The target was an ImmA/IrrE family metallo-endopeptidase from an Actinomycetota bacterium.

Target sequence: MTHISELIAEARHGARHFARCSTEQALVYSCERVASRHVPLRELTKRDVESIVEDICMVEDIDIPFIQFGGRTGRCTAWADRTTHTIGFMRRNPTLDDVIHEISHLVSRGDGHDDLFRSTLVRLGRRHAGVEWASLMHHLFVGVGLDQSDW

Starting minibinder sequence: MPRWLKNSPYFTPEQKEEIARLFEEFLRAVRAGDAGSRARARELRRRLEELVRAYVLDSPRGSPRLARAYVRRFRRYDPAA

Folding the sequences together gives this model.
């Protein structure tokens, strides 16, 4: 029995949770929710977040963003703002995948959840989160019908 | 303008131009590679580190940790031990 086909079905069904999102965005979020349930990544302290972001920016040769914790009402659990080169998290202890998601917007230099964002997310995930999580994310994206480069 | 500086939230546009000019001069010295150029590169790196540290620490969003992170970037280009 293939376990991945069950996870893909879970991700397709779960996209309904994100009714206010575009189809592409909803599928990305749903894939991430499935991945975090089945390959959970650790919660990070503020210092861990700063350190990991610094390391990613060094490797990717981009500016170190300003990092906000808490204080943004009526918003997503996390966000990226390319205009101010800022990432933010409602929780003071975001998970590693939350951090990789937001920094991927700055690395890919886009606001959407398109092929470039998704390939960046998987690539950064492979380097900073591990092969198991990155492999799962890649196969979920492909399985739900999102275009995806080889990883 | 270097990719690691262009969108920085920690420097004014004037500060970015100043840093970029020094960084370009530093890279030219590194690329040249002769003994005189290596000495100049080390001096330019020292000046860059001092300048960036001062600007980051004066920035409302700056910190000693952030200053060290930026300084690490210049040390990647050491032309000789």
């Amino acid at each position: 029995m293939t376990h991945i086909s069950e996870l893909i079905a879970e991700a397709r069904h779960g996209a309904r949770h994100f009714a206010r999102c575009s189809t592409e965005q909803a599928l990305v979020y749903s894939c991430e929710r499935v991945a975090s349930r089945h390959v959970p990544l650790r919660e990070l302290t503020k210092r861990d977040v700063e350190s990991i972001v610094e390391d990613i920016c060094m490797v990717e040769d981009i500016d170190i963003p300003f990092i906000q914790f808490g204080g943004r009402t009526g918003r997503c659990t996390a966000w990226a703002d390319r205009t101010t080169h800022t990432i933010g998290f409602m929780r003071r202890n975001p998970t590693l995948d939350d951090v990789i998601h937001e920094i991927s917007h700055l690395v890919s230099r886009g606001d959407g959840h398109d092929d470039l964002f998704r390939s960046t997310l998987v690539r950064l995930g492979r380097r900073h989160a591990g092969v198991e999580w990155a492999s799962l994310m890649h196969h979920l994206f492909v399985g739900v019908g999102l275009d995806q480069s080889d990883w | 303008m270097p990719r690691w500086l262009k969108n920085s939230p920690y420097f004014t546009p004037e500060q970015k131009e100043e840093i970029a000019r020094l960084f370009e001069e530093f890279l030219r010295a590194v690329r040249a590679g002769d003994a005189g150029s290596r000495a100049r590169a080390r001096e330019l790196r020292r000046r860059l580190e001092e300048l960036v540290r001062a600007y980051v620490l004066d920035s409302p969003r700056g910190s000693p940790r952030l200053a060290r992170a930026y300084v690490r970037r210049f040390r990647r280009y050491d032309p000789a031990a």

Every structure and binding outcome here was predicted from a computed model, and none was measured.

## Step 1: S59A

We began with S59A, at a binder loop serine that had no steady contact with the target. The variant's predicted grip loosened sharply, and the starting design remained the current lead. The model could no longer place the binder reliably. Contacts did not explain this, though the serine may have helped shape its own loop.

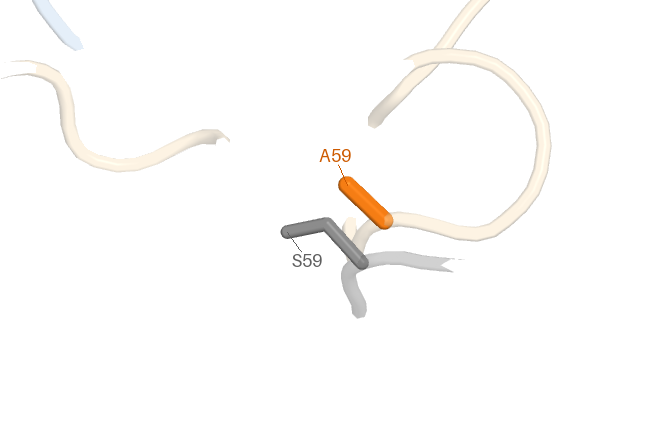
Close-up of S59A, with the old side chain gray and the new one orange; target residues, blue in these views, are too distant to appear. The close-ups each come from a single predicted structure, whose polar contacts are dashed; a bond that most other predictions lack is treated as absent in the text.

## Step 2: P9K and R76I

The binder's loop residue P9 rested against target H85, while R76, in its fourth helix, lay against target M58 and hydrogen-bonded to that residue's backbone. With P9K and R76I, predicted affinity fell far below the current lead, and the pair was dropped. No dependable pose emerged. Lysine gave up proline's rigidity and isoleucine could not donate arginine's side-chain hydrogen bond, so either might have been responsible.

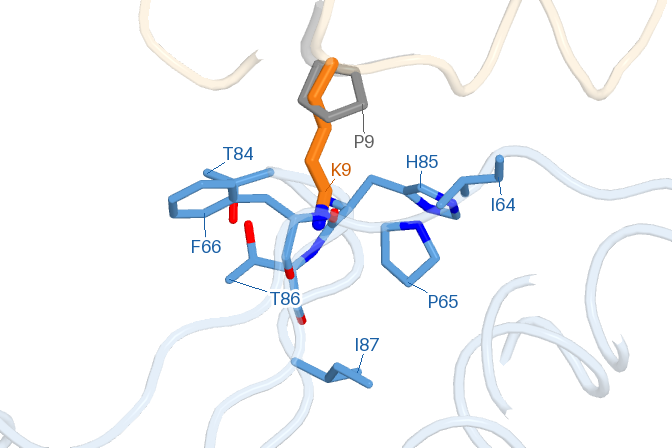
Close-up of P9K, with target residues including F66, T84 and H85.

## Step 3: R61E and R72H

Next came R61E and R72H. The binder's loop residue R61 leaned on target F66, and R72, in the fourth helix, touched target M58 and formed a salt bridge with D55. The variant's affinity probably sank far below the current lead, which stayed in place. Its placement was uncertain. Both mutations removed positive charge from a binder facing an acidic surface, a plausible cost that could not be assigned to either alone.

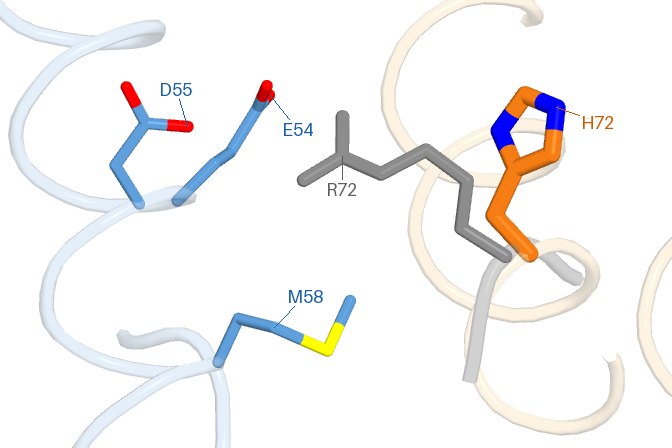
Close-up of R72H, with target E54, D55 and M58.

## Step 4: D78L

D78L replaced a loop aspartate near the binder's C-terminus that made no lasting target contact. All told, the variant was predicted to bind more strongly, and it became the current lead.

The leucine made no lasting contact either, but other residues rearranged. Binder P9 reached target F66, binder R65 hydrogen-bonded to target S51, and binder R73 bonded to the backbone of target D61. Some contacts disappeared, including binder R72's salt bridge with target D55. The benefit seemed indirect, perhaps from shedding a negative charge near an acidic target.

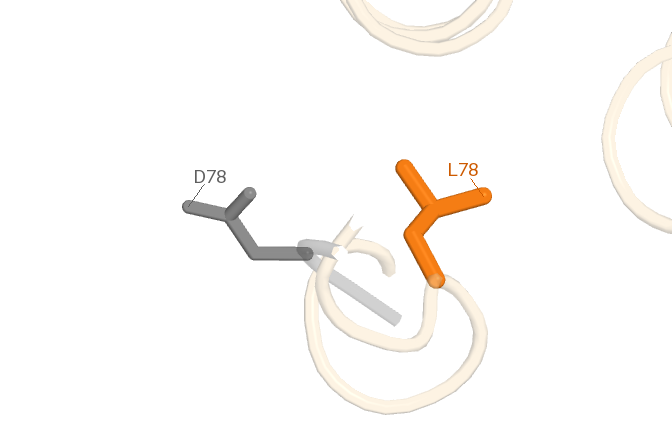
Close-up of D78L, with no target residue near enough to draw.

## Step 5: Y70F and Y77F

Y70F and Y77F removed the hydroxyls from two tyrosines in the binder's fourth helix. Y70 lay against target D63 and hydrogen-bonded to it, whereas Y77 only grazed target I62 and D63. The computed strength of binding shrank greatly, and neither mutation was kept. The model found no convincing arrangement. Losing Y70's hydrogen bond was the likelier cause, although the pairing left that unproven.

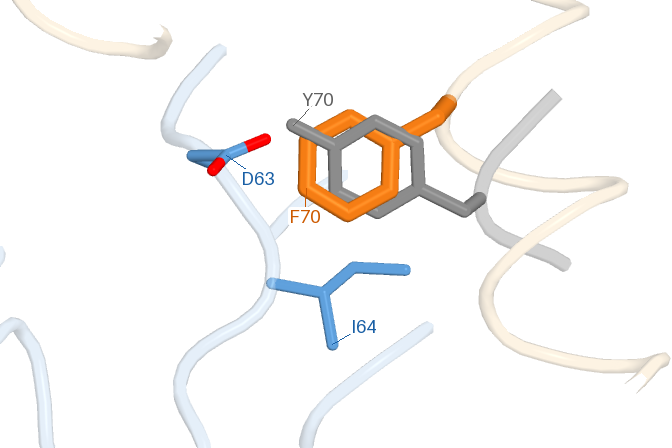
Close-up of Y70F, with target D63 and I64.

## Step 6: R61S

R61S shortened the binder loop arginine that leaned on target F66. According to the prediction, it made the binder much worse at holding the target, so the current lead stood. The complex had no trustworthy pose. In this background, the arginine's long side chain may have supplied needed cover for the target's aromatic ring.

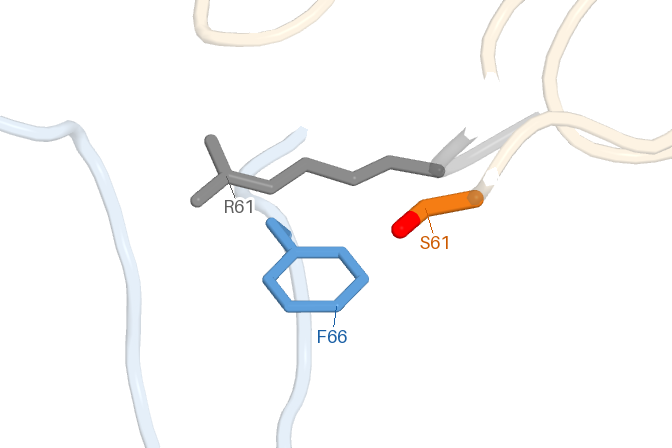
Close-up of R61S, with target F66.

## Step 7: Y10E and R61Q

Y10E and R61Q changed two binder loop residues that touched target F66. Y10 also hydrogen-bonded to the target backbone at I64, P65 and F66. The modelled grip loosened drastically, and the pair was set aside. The binder could not be positioned with confidence. Glutamate may have been repelled by target D63 nearby, but the loss of R61 could have been enough.

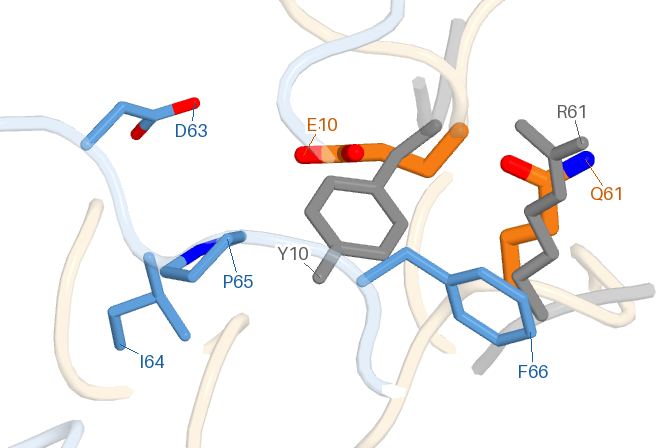
Close-up of Y10E and R61Q, with target D63, I64, P65 and F66.

## Step 8: R3D and R65K

R3, in the binder's first helix, sat near the like charge of target R109. R65, in the fourth, formed salt bridges with target E50 and E54, hydrogen-bonded to S51 and pressed against R47, another like charge. With R3D and R65K, expected affinity was greatly diminished, and the current lead was unchanged.

No reliable pose remained. Aspartate might have relieved repulsion from R109, but it also brought negative charge toward the target's acidic loop. Lysine kept its charge while losing arginine's broad hydrogen-bonding head. Either could have hurt.

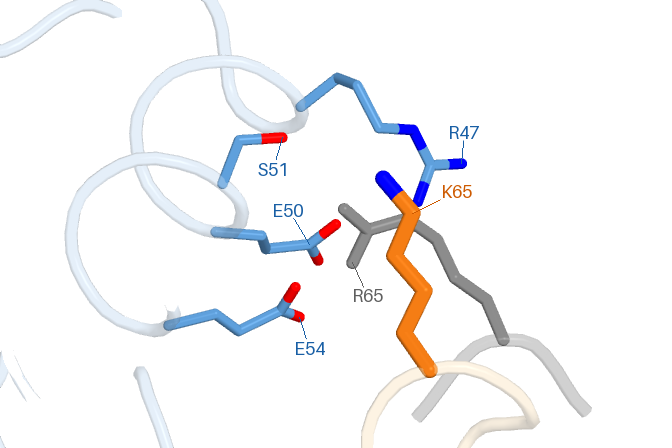
Close-up of R65K, with target R47, E50, S51 and E54.

## Step 9: P9T and Y70F

Here P9T changed the binder proline now resting on target F66, and Y70F changed the tyrosine bonded to target D63. Predicted affinity sank far below the current lead, and both were discarded. The docking was again uncertain. Each position had now figured in two heavy losses, but always with a second mutation, so neither a looser loop nor the missing hydroxyl could be singled out.

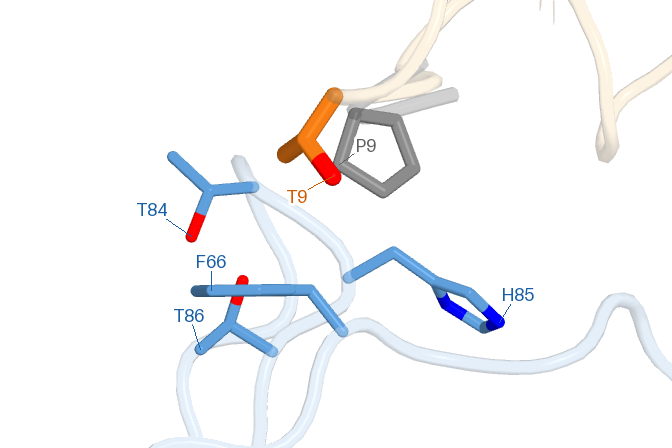
Close-up of P9T, with target F66, T84, H85 and T86.

## Step 10: Y10R and R61S

This step combined Y10R with R61S. Both original binder residues touched target F66, and Y10 also bonded to the target backbone from I64 to F66. All told, the variant bound more strongly in the model and became the current lead.

Binder R10 kept the contact with F66 without the tyrosine's backbone bonds, while binder S61 had no steady partner. Binder W4 gained packing against target I62 and D63, and binder S8 hydrogen-bonded to D63. Since R61S alone had fared badly in the same background, Y10R evidently made the difference, perhaps by restoring an arginine beside F66 and the acidic loop.

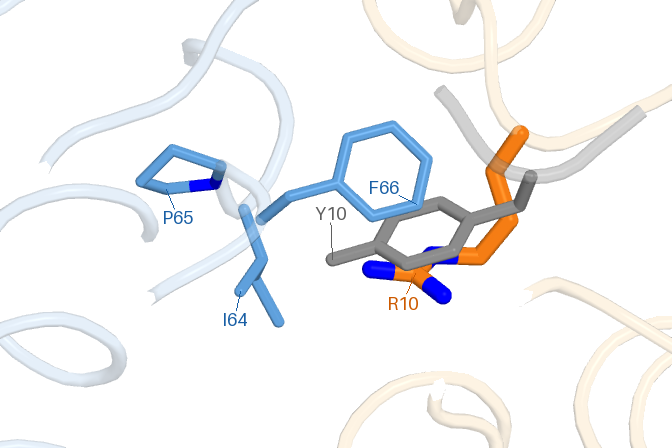
Close-up of Y10R, with target I64, P65 and F66.

## Step 11: Y70I and R73K

Y70I and R73K both fell in the binder's fourth helix. Y70 hydrogen-bonded to target D63 and the I64 backbone, and lay against I64. R73 bonded to the backbone of target C57 and I62, touched M58 and formed a salt bridge with D61. The predicted strength of binding shrank steeply, and the pair was rejected.

Isoleucine only brushed D63 and I64. Lysine preserved the arginine's contacts except for the bond to I62, and binder P9 lost target F66. Both mutations thus removed hydrogen bonds to the same target loop, which probably weakened the attachment there.

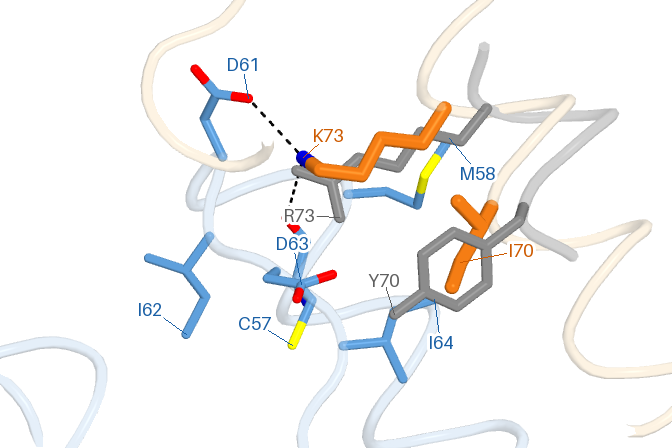
Close-up of Y70I and R73K, with target C57, M58 and D61 through I64.

## Step 12: S63V

S63V altered a binder loop serine with no regular target partner. According to the prediction, it left the binder about as good at holding the target, and it was not adopted. Valine found no partner either. Binder W4 gained a backbone hydrogen bond with target D61, while binder Y70 lost its bond to target I64 and binder Y77 lost one to D61. Such exchanges may have roughly cancelled.

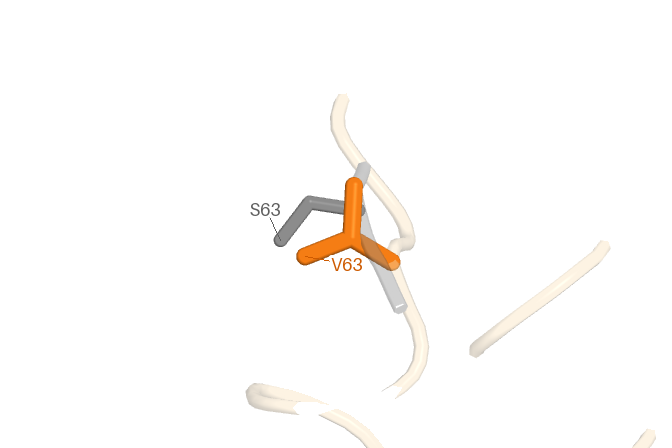
Close-up of S63V, with no target residue within drawing range.

## Step 13: V56L

V56L enlarged a residue in the binder's third helix that had no stable target contact. The predicted grip loosened, and valine stayed. Leucine also remained off the interface. Binder R10 gained a salt bridge with target D63, but binder Y70 lost its packing and hydrogen bond with target I64. The extra bulk may have nudged the helices into a poorer fit.

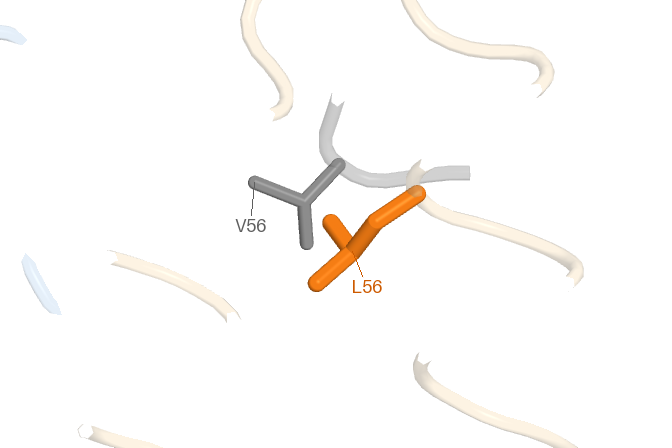
Close-up of V56L, with no target residue close enough to show.

## Step 14: S59A and S63V

S59A and S63V were now tried together, replacing two binder loop serines that lacked steady target contacts. Predicted affinity improved over the current lead, and this variant took its place.

The pose shifted. Binder V63 settled against target F66, a suitable partner for a hydrophobic side chain, as binder P9 and R10 left that ring. Binder R3 and W4 gained hydrogen bonds to the backbone of target E60 and D61, respectively, and binder N7 met target R109. A59 itself made no steady contact. Because S63V alone had been neutral, alanine probably helped by reshaping the loop, despite its cost in the starting design.

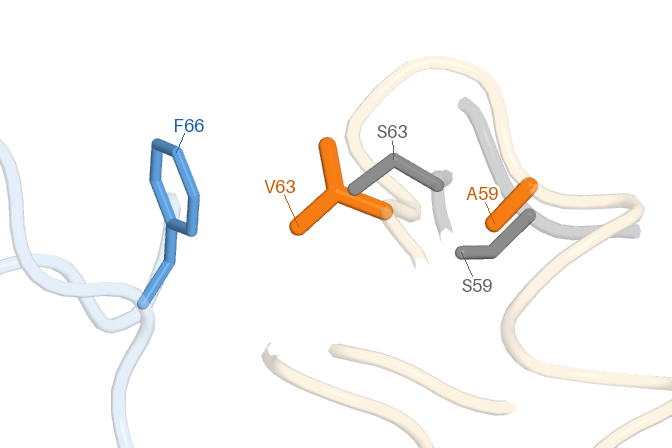
Close-up of S59A and S63V, with target F66.

## Step 15: Y70L

Y70L changed only the binder tyrosine that hydrogen-bonded to target D63 and nestled against D63 and I64. The variant's affinity probably sank far below the current lead, so tyrosine was retained. The model offered no credible pose. This single mutation suggested that hydrophobic bulk could not substitute for the ring and its hydroxyl.

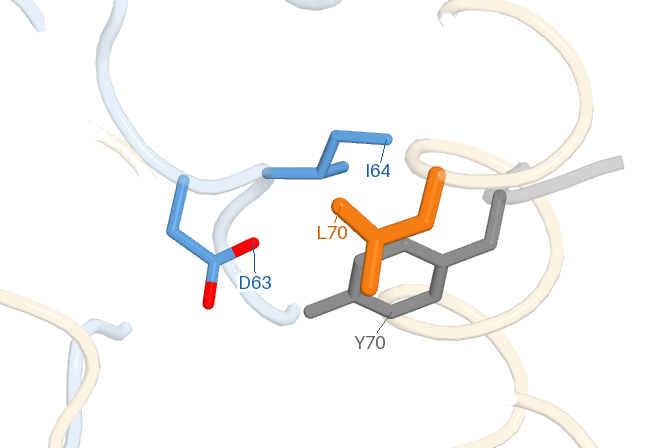
Close-up of Y70L, with target D63 and I64.

## Step 16: Y70N

Y70N put a small polar residue in place of the same binder tyrosine, with its contacts to target D63 and I64. All told, the variant was expected to bind far more weakly, and it was dropped. Asparagine scarcely reached either residue. The pose shifted, and binder R10 lost its bond to the backbone of target H85. Polarity alone seemed insufficient without tyrosine's reach and packing surface.

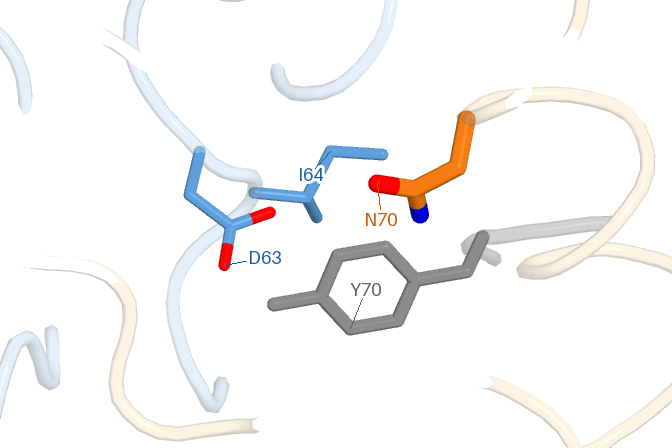
Close-up of Y70N, with target D63 and I64.

## Step 17: R3K and V63M

Binder R3 now bonded to the backbone of target E60 and lay against target D61 in a salt bridge, while binder V63 touched target F66. With R3K and V63M, the modelled strength of binding persisted, and the current lead was kept. Lysine retained only the packing against D61, and methionine had no steady contact. The lost interactions may have been dispensable, although the contacts did not explain why.

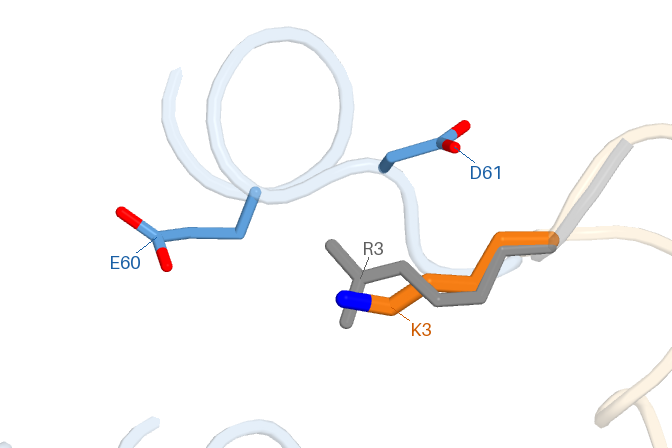
Close-up of R3K, with target E60 and D61.

## Step 18: R3S and R76K

R3S changed the binder arginine engaging target E60 and D61. R76K changed the one that lay against target D55 and M58 and formed a salt bridge with D55. According to the prediction, the pair made the binder far worse at holding the target, and neither was carried forward. No pose was dependable. Serine removed length and charge that lysine had preserved at position 3, but K76 might equally have been a poor fit for D55.

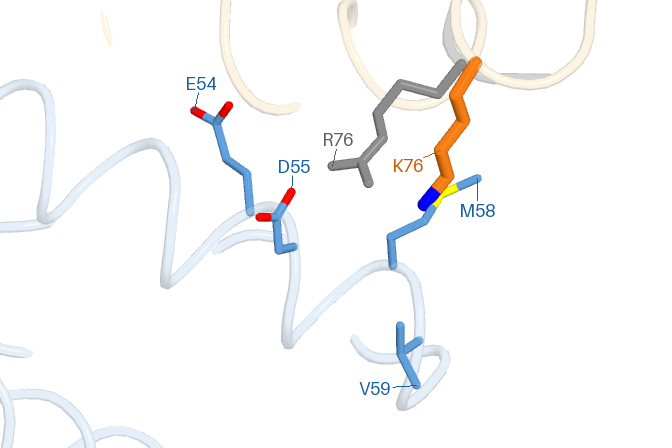
Close-up of R76K, with target E54, D55, M58 and V59.

## Step 19: Y77M

Y77M replaced the tyrosine late in the binder's fourth helix, which now rested on target M58. The predicted grip neither tightened nor loosened appreciably, and the current lead stayed. Methionine kept the M58 contact, and binder R73 gained one. Nonpolar packing apparently sufficed here, without a ring or hydroxyl.

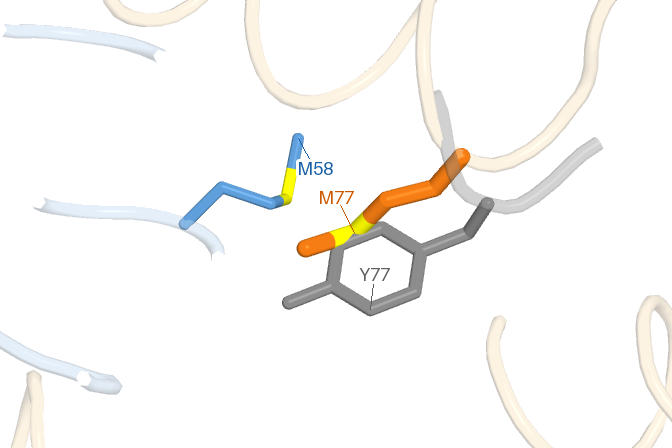
Close-up of Y77M, with target M58.

## The final design and the target's preferences

The best design came from step 14. It carried Y10R, S59A, R61S, S63V and D78L, and was predicted to bind far better than the start, with a confidently modelled interface.

Final sequence: MPRWLKNSPRFTPEQKEEIARLFEEFLRAVRAGDAGSRARARELRRRLEELVRAYVLDAPSGVPRLARAYVRRFRRYLPAA

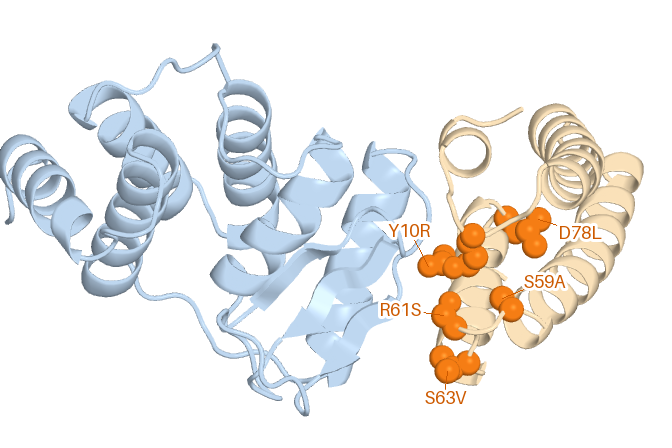
The final complex, with the target pale blue, the binder pale orange and side chains that differ from the start as orange spheres.

The predictions favored a binder that enclosed the target's loop from D61 to I64. Tyrosine at binder position 70 had the clearest support, combining a hydrogen bond to target D63 with packing against D63 and I64. Around it, binder W4 supplied a large aromatic surface, S8 a hydroxyl for D63, and R10 a salt bridge to D63 along with backbone bonds to target I64 and H85. Binder P9 rested on H85.

Along the target's acidic helix, the models favored arginines: binder R65 paired with target E50, R72 with E54 and R76 with D55, while R73 bonded to the backbone of C57 and I62. These were only mutated in pairs, so their individual importance remained uncertain. Binder position 77 accepted tyrosine or methionine against target M58, position 3 tolerated arginine or lysine, and valine at 63 offered a nonpolar but apparently replaceable contact with target F66.

The predictions argued against replacing binder Y70 or enlarging V56 to leucine and, more tentatively, against adding acidic residues or disturbing P9 and the fourth helix's arginines. They also favored judging loop mutations in combination, since R61S and S59A were each costly alone yet belonged to the best design.